Side-chain changes in a nanobody modelled against a Kiritimatiellaceae transcriptional repressor

A glutamate on a helix near the target's N-terminus sat at the centre of the site, where all three binding loops (CDRs) of the starting nanobody met it. The target was a transcriptional repressor from a Kiritimatiellaceae bacterium, possibly a single domain of that protein. All structures and all differences in binding described here were computed, not measured.

Target sequence: MKKQRTTQQRKVIEEICFSSTCPLSIDDIESRGKEILATLNRVTVYRNLNRMVDAGELTRFSHPEKGTLYEQANRPHHHHFFCKTCEATFELPGCGLSLKKQTPAGFIVEGHEVFLNGVCAACAS

Starting nanobody: QVQLQESGGGLVQPGGSLRLSCAASGSSSRVNSMGWYRQPPGKQREWVATILSNGSIMYADSVKGRFAISRDNAKNTVYLQMNDLKPEDTAVYYCNALRNGRISWGQGTQVTVSS

Computed backbone of the complex, before any changes:
């Protein structure tokens, strides 16, 4: 009984994470997951998110205002645009930065994150 | 944005059967999970059944063995076969669907089980 419910919760958490093109907070995953399986609980969500990050299935990163966010690992390089009005997140493909020219000699760049904040077209009109 | 249309509700005698349908439209993208909730008169909405994109199925204990959820992925349509219906199954039945990490809800269809 308890082991079966834990397996169901795991599958729902995975469904939410792998269906999303946008980064999600633990609150997003919990609230949306409860609409798929009402018995989903936050402890199980937290545990599964950690497991998926450790297994290389998800990437975890920090947003200055939204806190810890999770998204699918191994995606093509992309950036995120956050609309301050509707609070939606939009994926922006590609990278326009030339980091090698701005990196001091001897520094090794292992990655970068670019967050764009503003107003989306729907909210600006 | 996913639009959901339920159908198949109605009035049925105890012990009878109904089959509900819910079709997802409005976007060309395939939906991930689909499911059913119900709201009995004067009560909070409660979960009934869910089918995930990989075919895994989950039921609330109150409907196990009597209800069967299925889906047609080509039509983005979920079904709920309800057998051995009881007066306590009387409710507005709502479908939902997960797409792009977000849940959409239908408007509901009334099921009334009465002698």
């Amino acid at each position: 009984m308890k082991k079966q419910r834990t397996t169901q919760q795991r599958k729902v958490i995975e469904e939410i994470c792998f269906s999303s093109t946008c980064p999600l907070s633990i609150d997003d995953i919990e609230s949306r997951g409860k609409e798929i399986l009402a018995t989903l609980n936050r402890v199980t969500v937290y545990r599964n998110l950690n497991r998926m990050v450790d297994a290389g299935e998800l990437t975890r990163f920090s947003h200055p205002e939204k806190g810890t966010l999770y998204e699918q690992a191994n995606r093509p390089h992309h950036h995120h645009f956050f609309c301050k009005t509707c609070e939606a997140t939009f994926e922006l493909p590609g990278c326009g930065l030339s980091l090698k020219k701005q990196t001091p000699a001897g520094f090794i760049v292992e990655g970068h994150e670019v967050f764009l904040n503003g107003v989306c077209a729907a909210c600006a009109s | 944005q996913v639009q959901l249309q339920e159908s198949g509700g109605g009035l049925v005698q105890p012990g009878g059967s109904l089959r509900l349908s819910c079709a997802a439209s409005g976007s060309s993208s395939r939906v991930n999970s689909m499911g059913w909730y119900r709201q009995p008169p004067g009560k909070q909405r409660e979960w009934v059944a869910t089918i995930l994109s990989n075919g895994s199925i989950m039921y609330a204990d109150s409907v196990k063995g009597r209800f069967a959820i299925s889906r047609d992925n080509a039509k983005n349509t979920v079904y709920l076969q309800m057998n051995d219906l009881k007066p306590e199954d009387t409710a507005v039945y709502y479908c939902n669907a997960l797409r792009n990490g977000r849940i959409s809800w239908g408007q509901g269809t009334q099921v009334t089980v009465s002698s």

Residues are numbered sequentially along each chain, without an antibody numbering scheme. The central glutamate was the target's E15, with K11, V12, I16 and S19 nearby, while R32, E35 and I36 lay on a second helix. A script chose the changes, and each variant was built on and compared with the best design so far.

The first variant, N54D in CDR2, ranked higher than the start. The asparagine had made no lasting contact, whereas the aspartate formed a salt bridge with the target's K11. Adding a complementary charge at almost the same size probably outweighed the loss of a backbone hydrogen bond from the binder's S33 to the target's E15. D54 was kept.

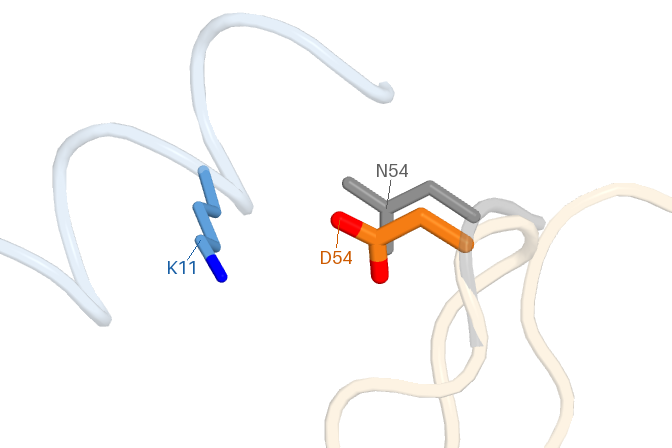
N54D beside the target's K11, with the old side chain in gray, the new one in orange and target residues in blue. The close-ups each come from a single predicted structure, whose polar contacts are dashed; the discussion ignores those that don't recur across predictions.

G101F in CDR3 was disfavored by the calculation. The glycine backbone had hydrogen-bonded to the target's S19 and R32. Phenylalanine kept the bond to R32 and lay against I16, L24, D28 and R32, but lost the bond to S19. The binder's W47, L98 and W105 also gave up packing, so the ring may have been accommodated at a cost elsewhere.

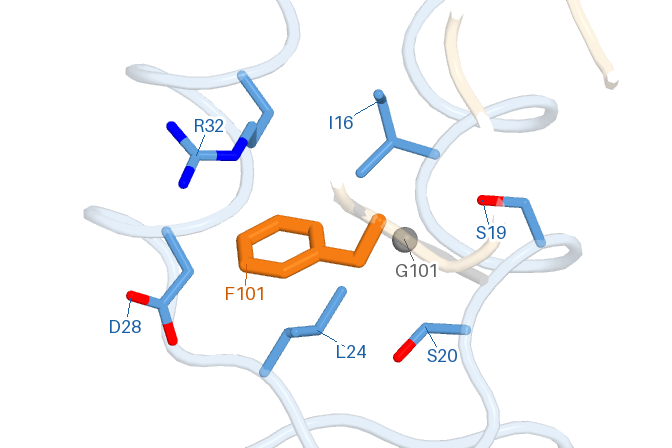
G101F among the target's I16, S19, L24, D28 and R32.

With N32G and S33V in CDR1 and L52F in CDR2, computed binding went up. G32 only grazed the target's E15, where asparagine had rested against E15 and S19. V33 restored the backbone hydrogen bond to E15 and reached I36, and F52 added V12 to the leucine's contacts with K11 and E15. Fuller coverage of nonpolar surface could explain the gain, although no single change can be credited. All three were carried forward.

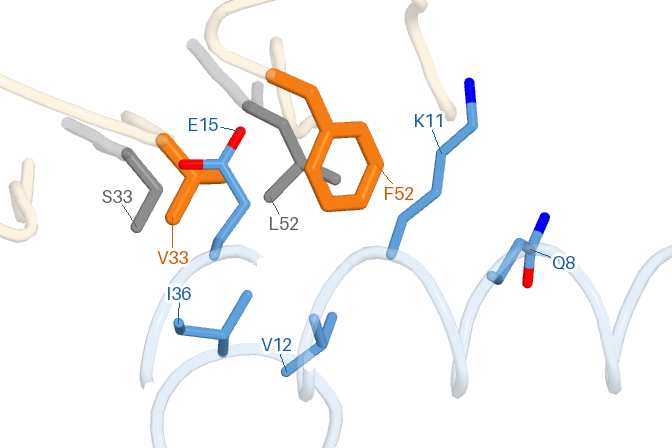
L52F and S33V with the target's K11, V12, E15 and I36.

Tried again on this new background, G101F ranked about the same as the best design so far. The ring met the same target residues as before, and position 101 again lost its bonding to S19. This time the binder's N100 formed a backbone-to-backbone bond with S19, which may have softened the loss. Glycine was retained.

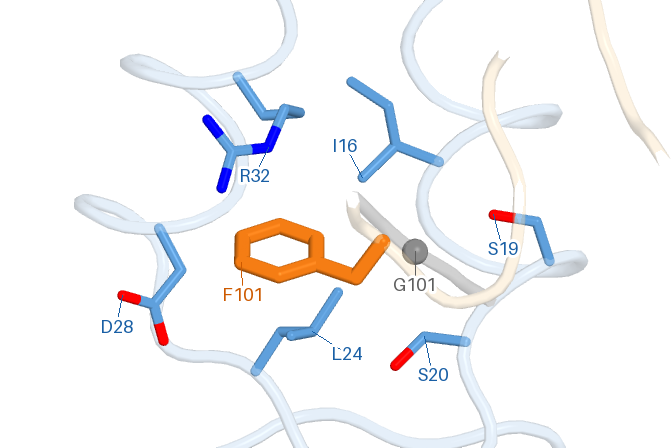
G101F on the newer background, near the target's I16, S19, L24 and R32.

The combination of G32A, D54Y and L98I was far inferior by the score. No reliable pose was obtained, so the new contacts are unknown. The variant removed the charge paired with the target's K11 and reshaped the CDR3 leucine that had lain against E15, I16 and S19, but the loss cannot be traced to any one change.

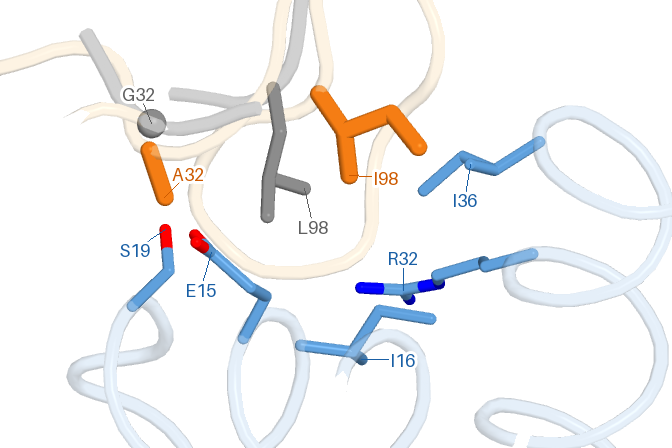
L98I and G32A laid onto the earlier design's pose, near the target's E15, I16 and S19.

S56D in CDR2 left computed binding essentially unchanged. The serine's hydrogen bond to the target's K11 became a salt bridge with some packing, while the binder's N100 lost a backbone bond to S19. Because the binder's D54 already paired with that lysine, a second carboxylate may have had little to add. Serine stayed.

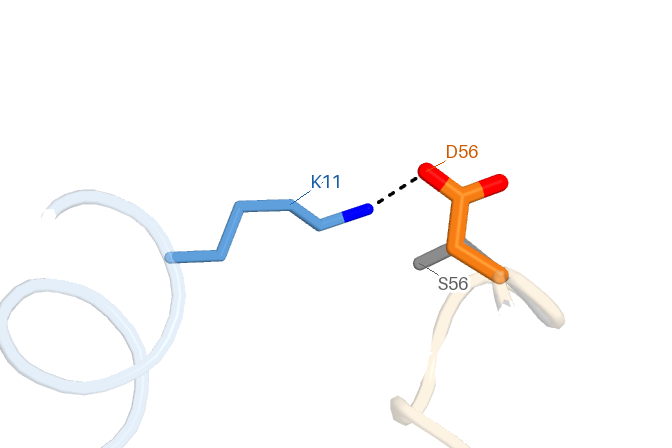
S56D beside the target's K11.

N100W, G101E and I103E, all in CDR3, together ranked far lower. The model could not place this variant with confidence. Previously N100 had hydrogen-bonded to the target's S19 and T21, G101 to S19 and R32, and I103 had covered E35 and I36. A carboxylate at 103 would plausibly suit that acidic and nonpolar patch poorly, though it was not tested alone.

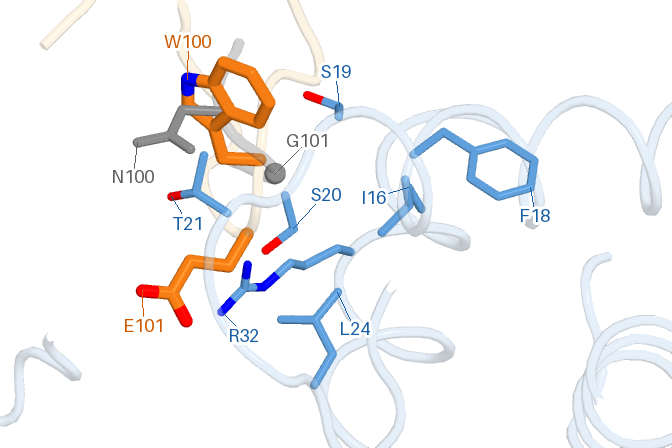
G101E and N100W laid onto the earlier design's pose, near the target's S19, T21 and R32.

The calculation strongly disfavored G32S, F52P and N100D in combination, and the pose was again uncertain. Proline removed the ring that had covered the target's K11, V12 and E15 and may have distorted the CDR2 strand. Aspartate, meanwhile, lacks the side-chain hydrogen-bond donor that N100 had offered near T21.

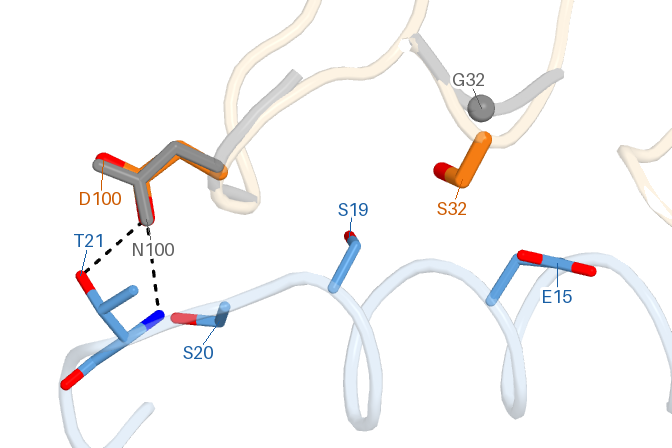
N100D and G32S with the target's E15, S19, S20 and T21.

Computed binding fell sharply with F52I, N100G and G101L. No dependable binding geometry emerged. The changes took away both the aromatic contact with the target's first helix and the amide beside T21, and added bulk where glycine had approached S19, leaving several possible causes.

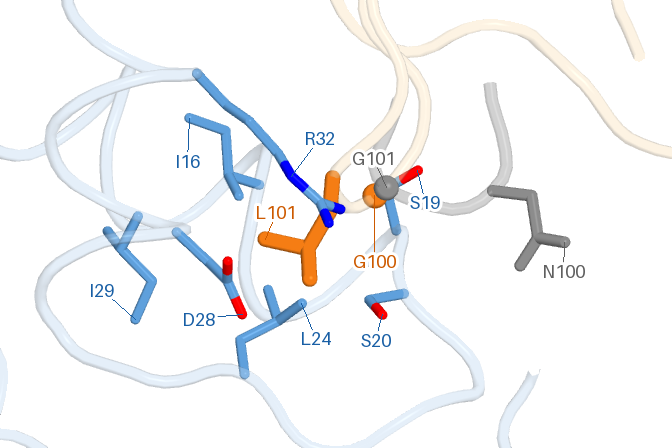
G101L and N100G laid onto the earlier design's pose, near the target's I16, S19, L24 and R32.

T50H in CDR2 was superior by the score. In the best design so far, the threonine no longer touched the target consistently. Histidine hydrogen-bonded to the target's Q8 and to the backbone of I36, and also packed against I36. Its longer, polar ring apparently bridged the two helices. The framework residues Y37 and W47 gained packing on I36 and Q8, respectively, although a few contacts elsewhere lapsed. H50 was adopted.

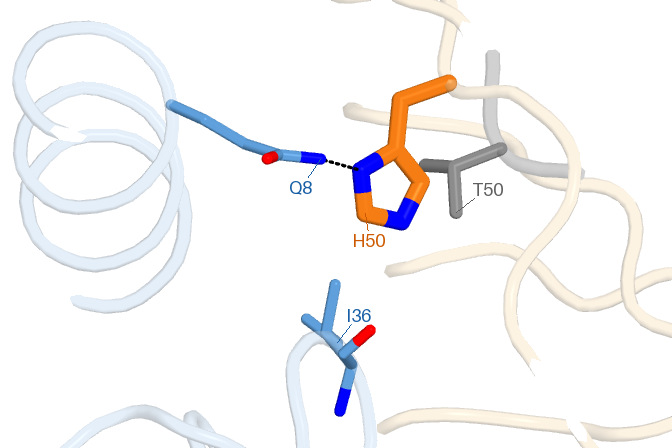
T50H with the target's Q8 and I36.

F52I, now on its own, ranked much lower. Isoleucine still touched the target's K11 and E15 but no longer reached V12, and the binder lost the hydrogen bonds from V33 to E15 and from H50 to I36. The broad ring thus seemed to support neighbouring contacts in a way that the smaller, branched side chain could not.

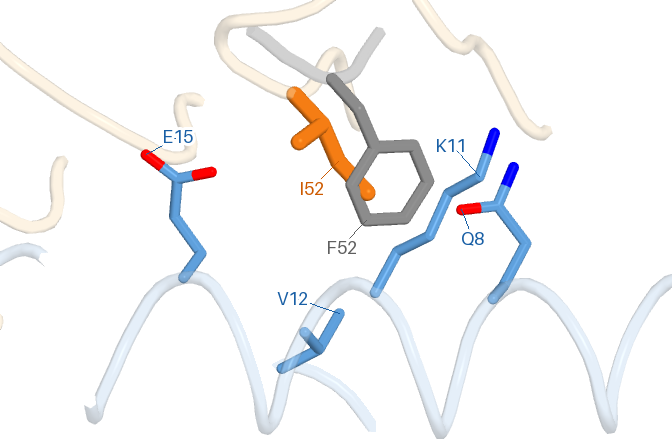
F52I against the target's Q8, K11, V12 and E15.

G101L alone was strongly disfavored by the calculation. Leucine settled against the target's I16, S20 and L24 and kept the backbone bond to R32, but the glycine's bonding to S19 disappeared. The binder's L98 also left S19, and W105 lost its hydrogen bond to E35. As with phenylalanine, bulk seemed to pull the backbone away from S19. Leucine, which did not extend to D28, may have offered less in return.

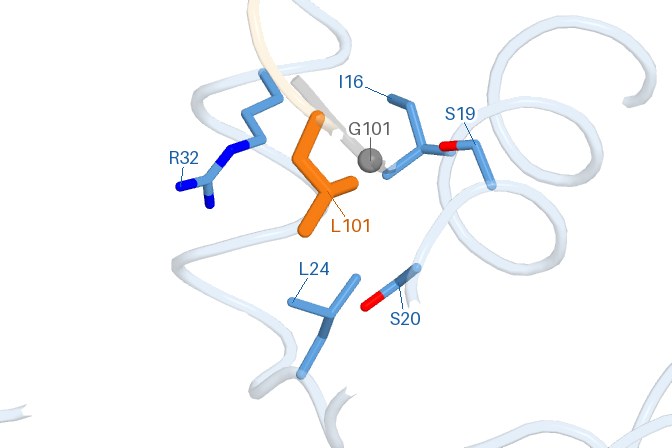
G101L among the target's I16, S19, S20, L24 and R32.

A variant carrying D54R, N96Y and G101S was markedly inferior by the score. Arginine abolished the salt bridge with the target's K11 and only brushed E15. In CDR3, Y96 found no stable partner, where asparagine had been marginally in contact with E35. S101 hydrogen-bonded to S19 and R32 but lacked the glycine's backbone-to-backbone bond. Charge reversal near K11 was a plausible contributor, but it was not isolated.

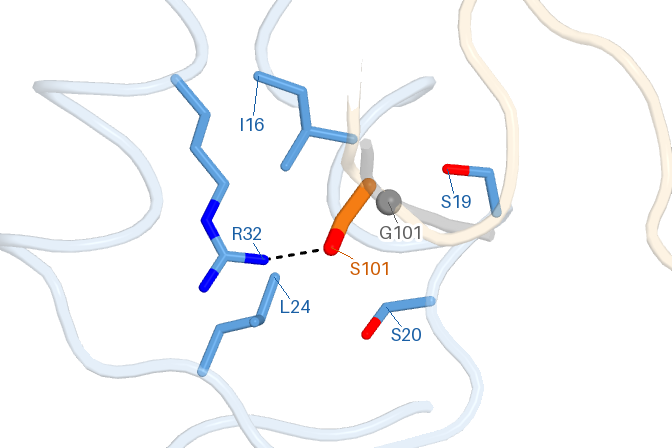
G101S near the target's S19, S20, L24 and R32.

V33S, F52L and G101R together sent computed binding steeply down, with no trustworthy pose to inspect. The first two restored starting residues, undoing changes that had accompanied wider contact with the target's V12 and I36. The third placed a long, positive side chain near the target's R32, where crowding and repulsion were both possible.

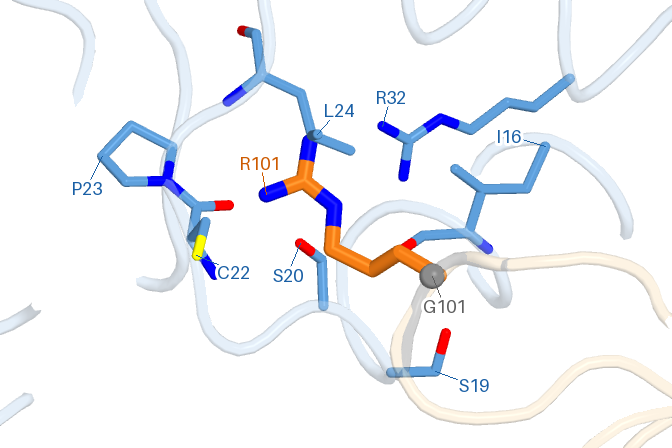
G101R laid onto the earlier design's pose, near the target's I16, S19, L24 and R32.

The set D54Q, Y59F and G101L also ranked far lower. Neutral Q54 lost the pairing with the target's K11, and L101 again traded bonding to S19 for packing on I16, S20 and L24. F59 in CDR2 preserved the tyrosine's backbone bond to Q4. Since G101L had been very costly alone, this result said little about the other two changes.

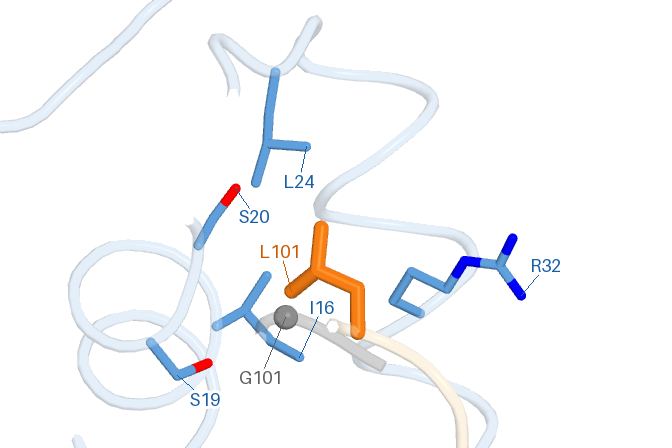
G101L in the combined variant, with the target's I16, S19, S20, L24 and R32.

G32D in CDR1 was disfavored by the calculation. Glycine had been only just in touch with the target's E15, and aspartate made no persistent contact. The binder's V33 lost its backbone bond to E15 and H50 lost its hold on I36, despite new packing by M34. Repulsion from E15 or reduced backbone freedom may have shifted the loop.

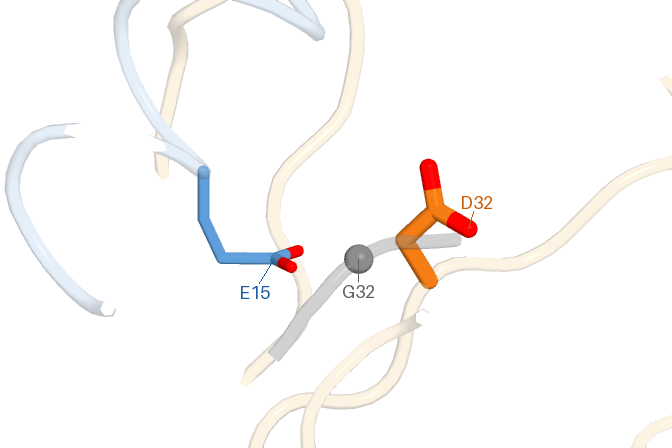
G32D near the target's E15.

The best design overall was therefore the T50H variant, which carried N32G, S33V, T50H, L52F and N54D. It ranked far higher than the start, and its interface was predicted with confidence.

Final nanobody: QVQLQESGGGLVQPGGSLRLSCAASGSSSRVGVMGWYRQPPGKQREWVAHIFSDGSIMYADSVKGRFAISRDNAKNTVYLQMNDLKPEDTAVYYCNALRNGRISWGQGTQVTVSS

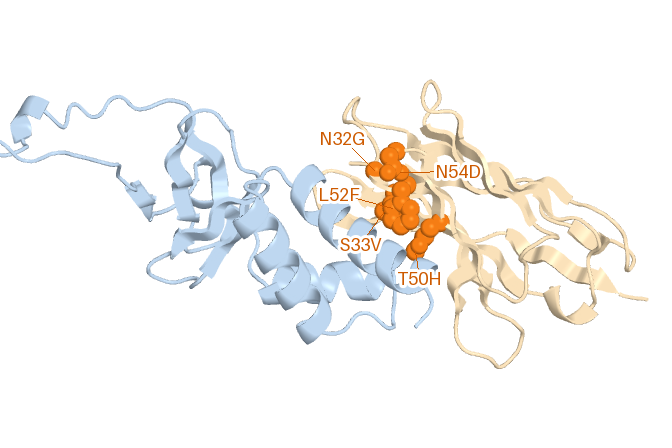
The final complex, with the target in pale blue, the binder in pale orange and side chains that differ from the start as orange spheres.

For this target, the predictions favored an interface led by CDR2, with an aspartate at binder position 54 to pair with the target's K11, an aromatic ring at 52 over K11, V12 and E15, and a histidine at 50 to link Q8 with I36. The binder's V33 and S53 supplied hydrogen bonds to E15, while L98, I103 and the framework residues Y37 and W105 covered the target's I16, E35 and I36. In CDR3, glycine at 101 kept the backbone close to the target's S19, and phenylalanine at best matched it. The calculations argued against leucine at 101, isoleucine at 52 and aspartate at 32, and found no benefit in a second acid beside K11. Variants that removed D54 or N100 also ranked far lower, but always alongside other changes, so the case for preserving N100 in particular remained tentative.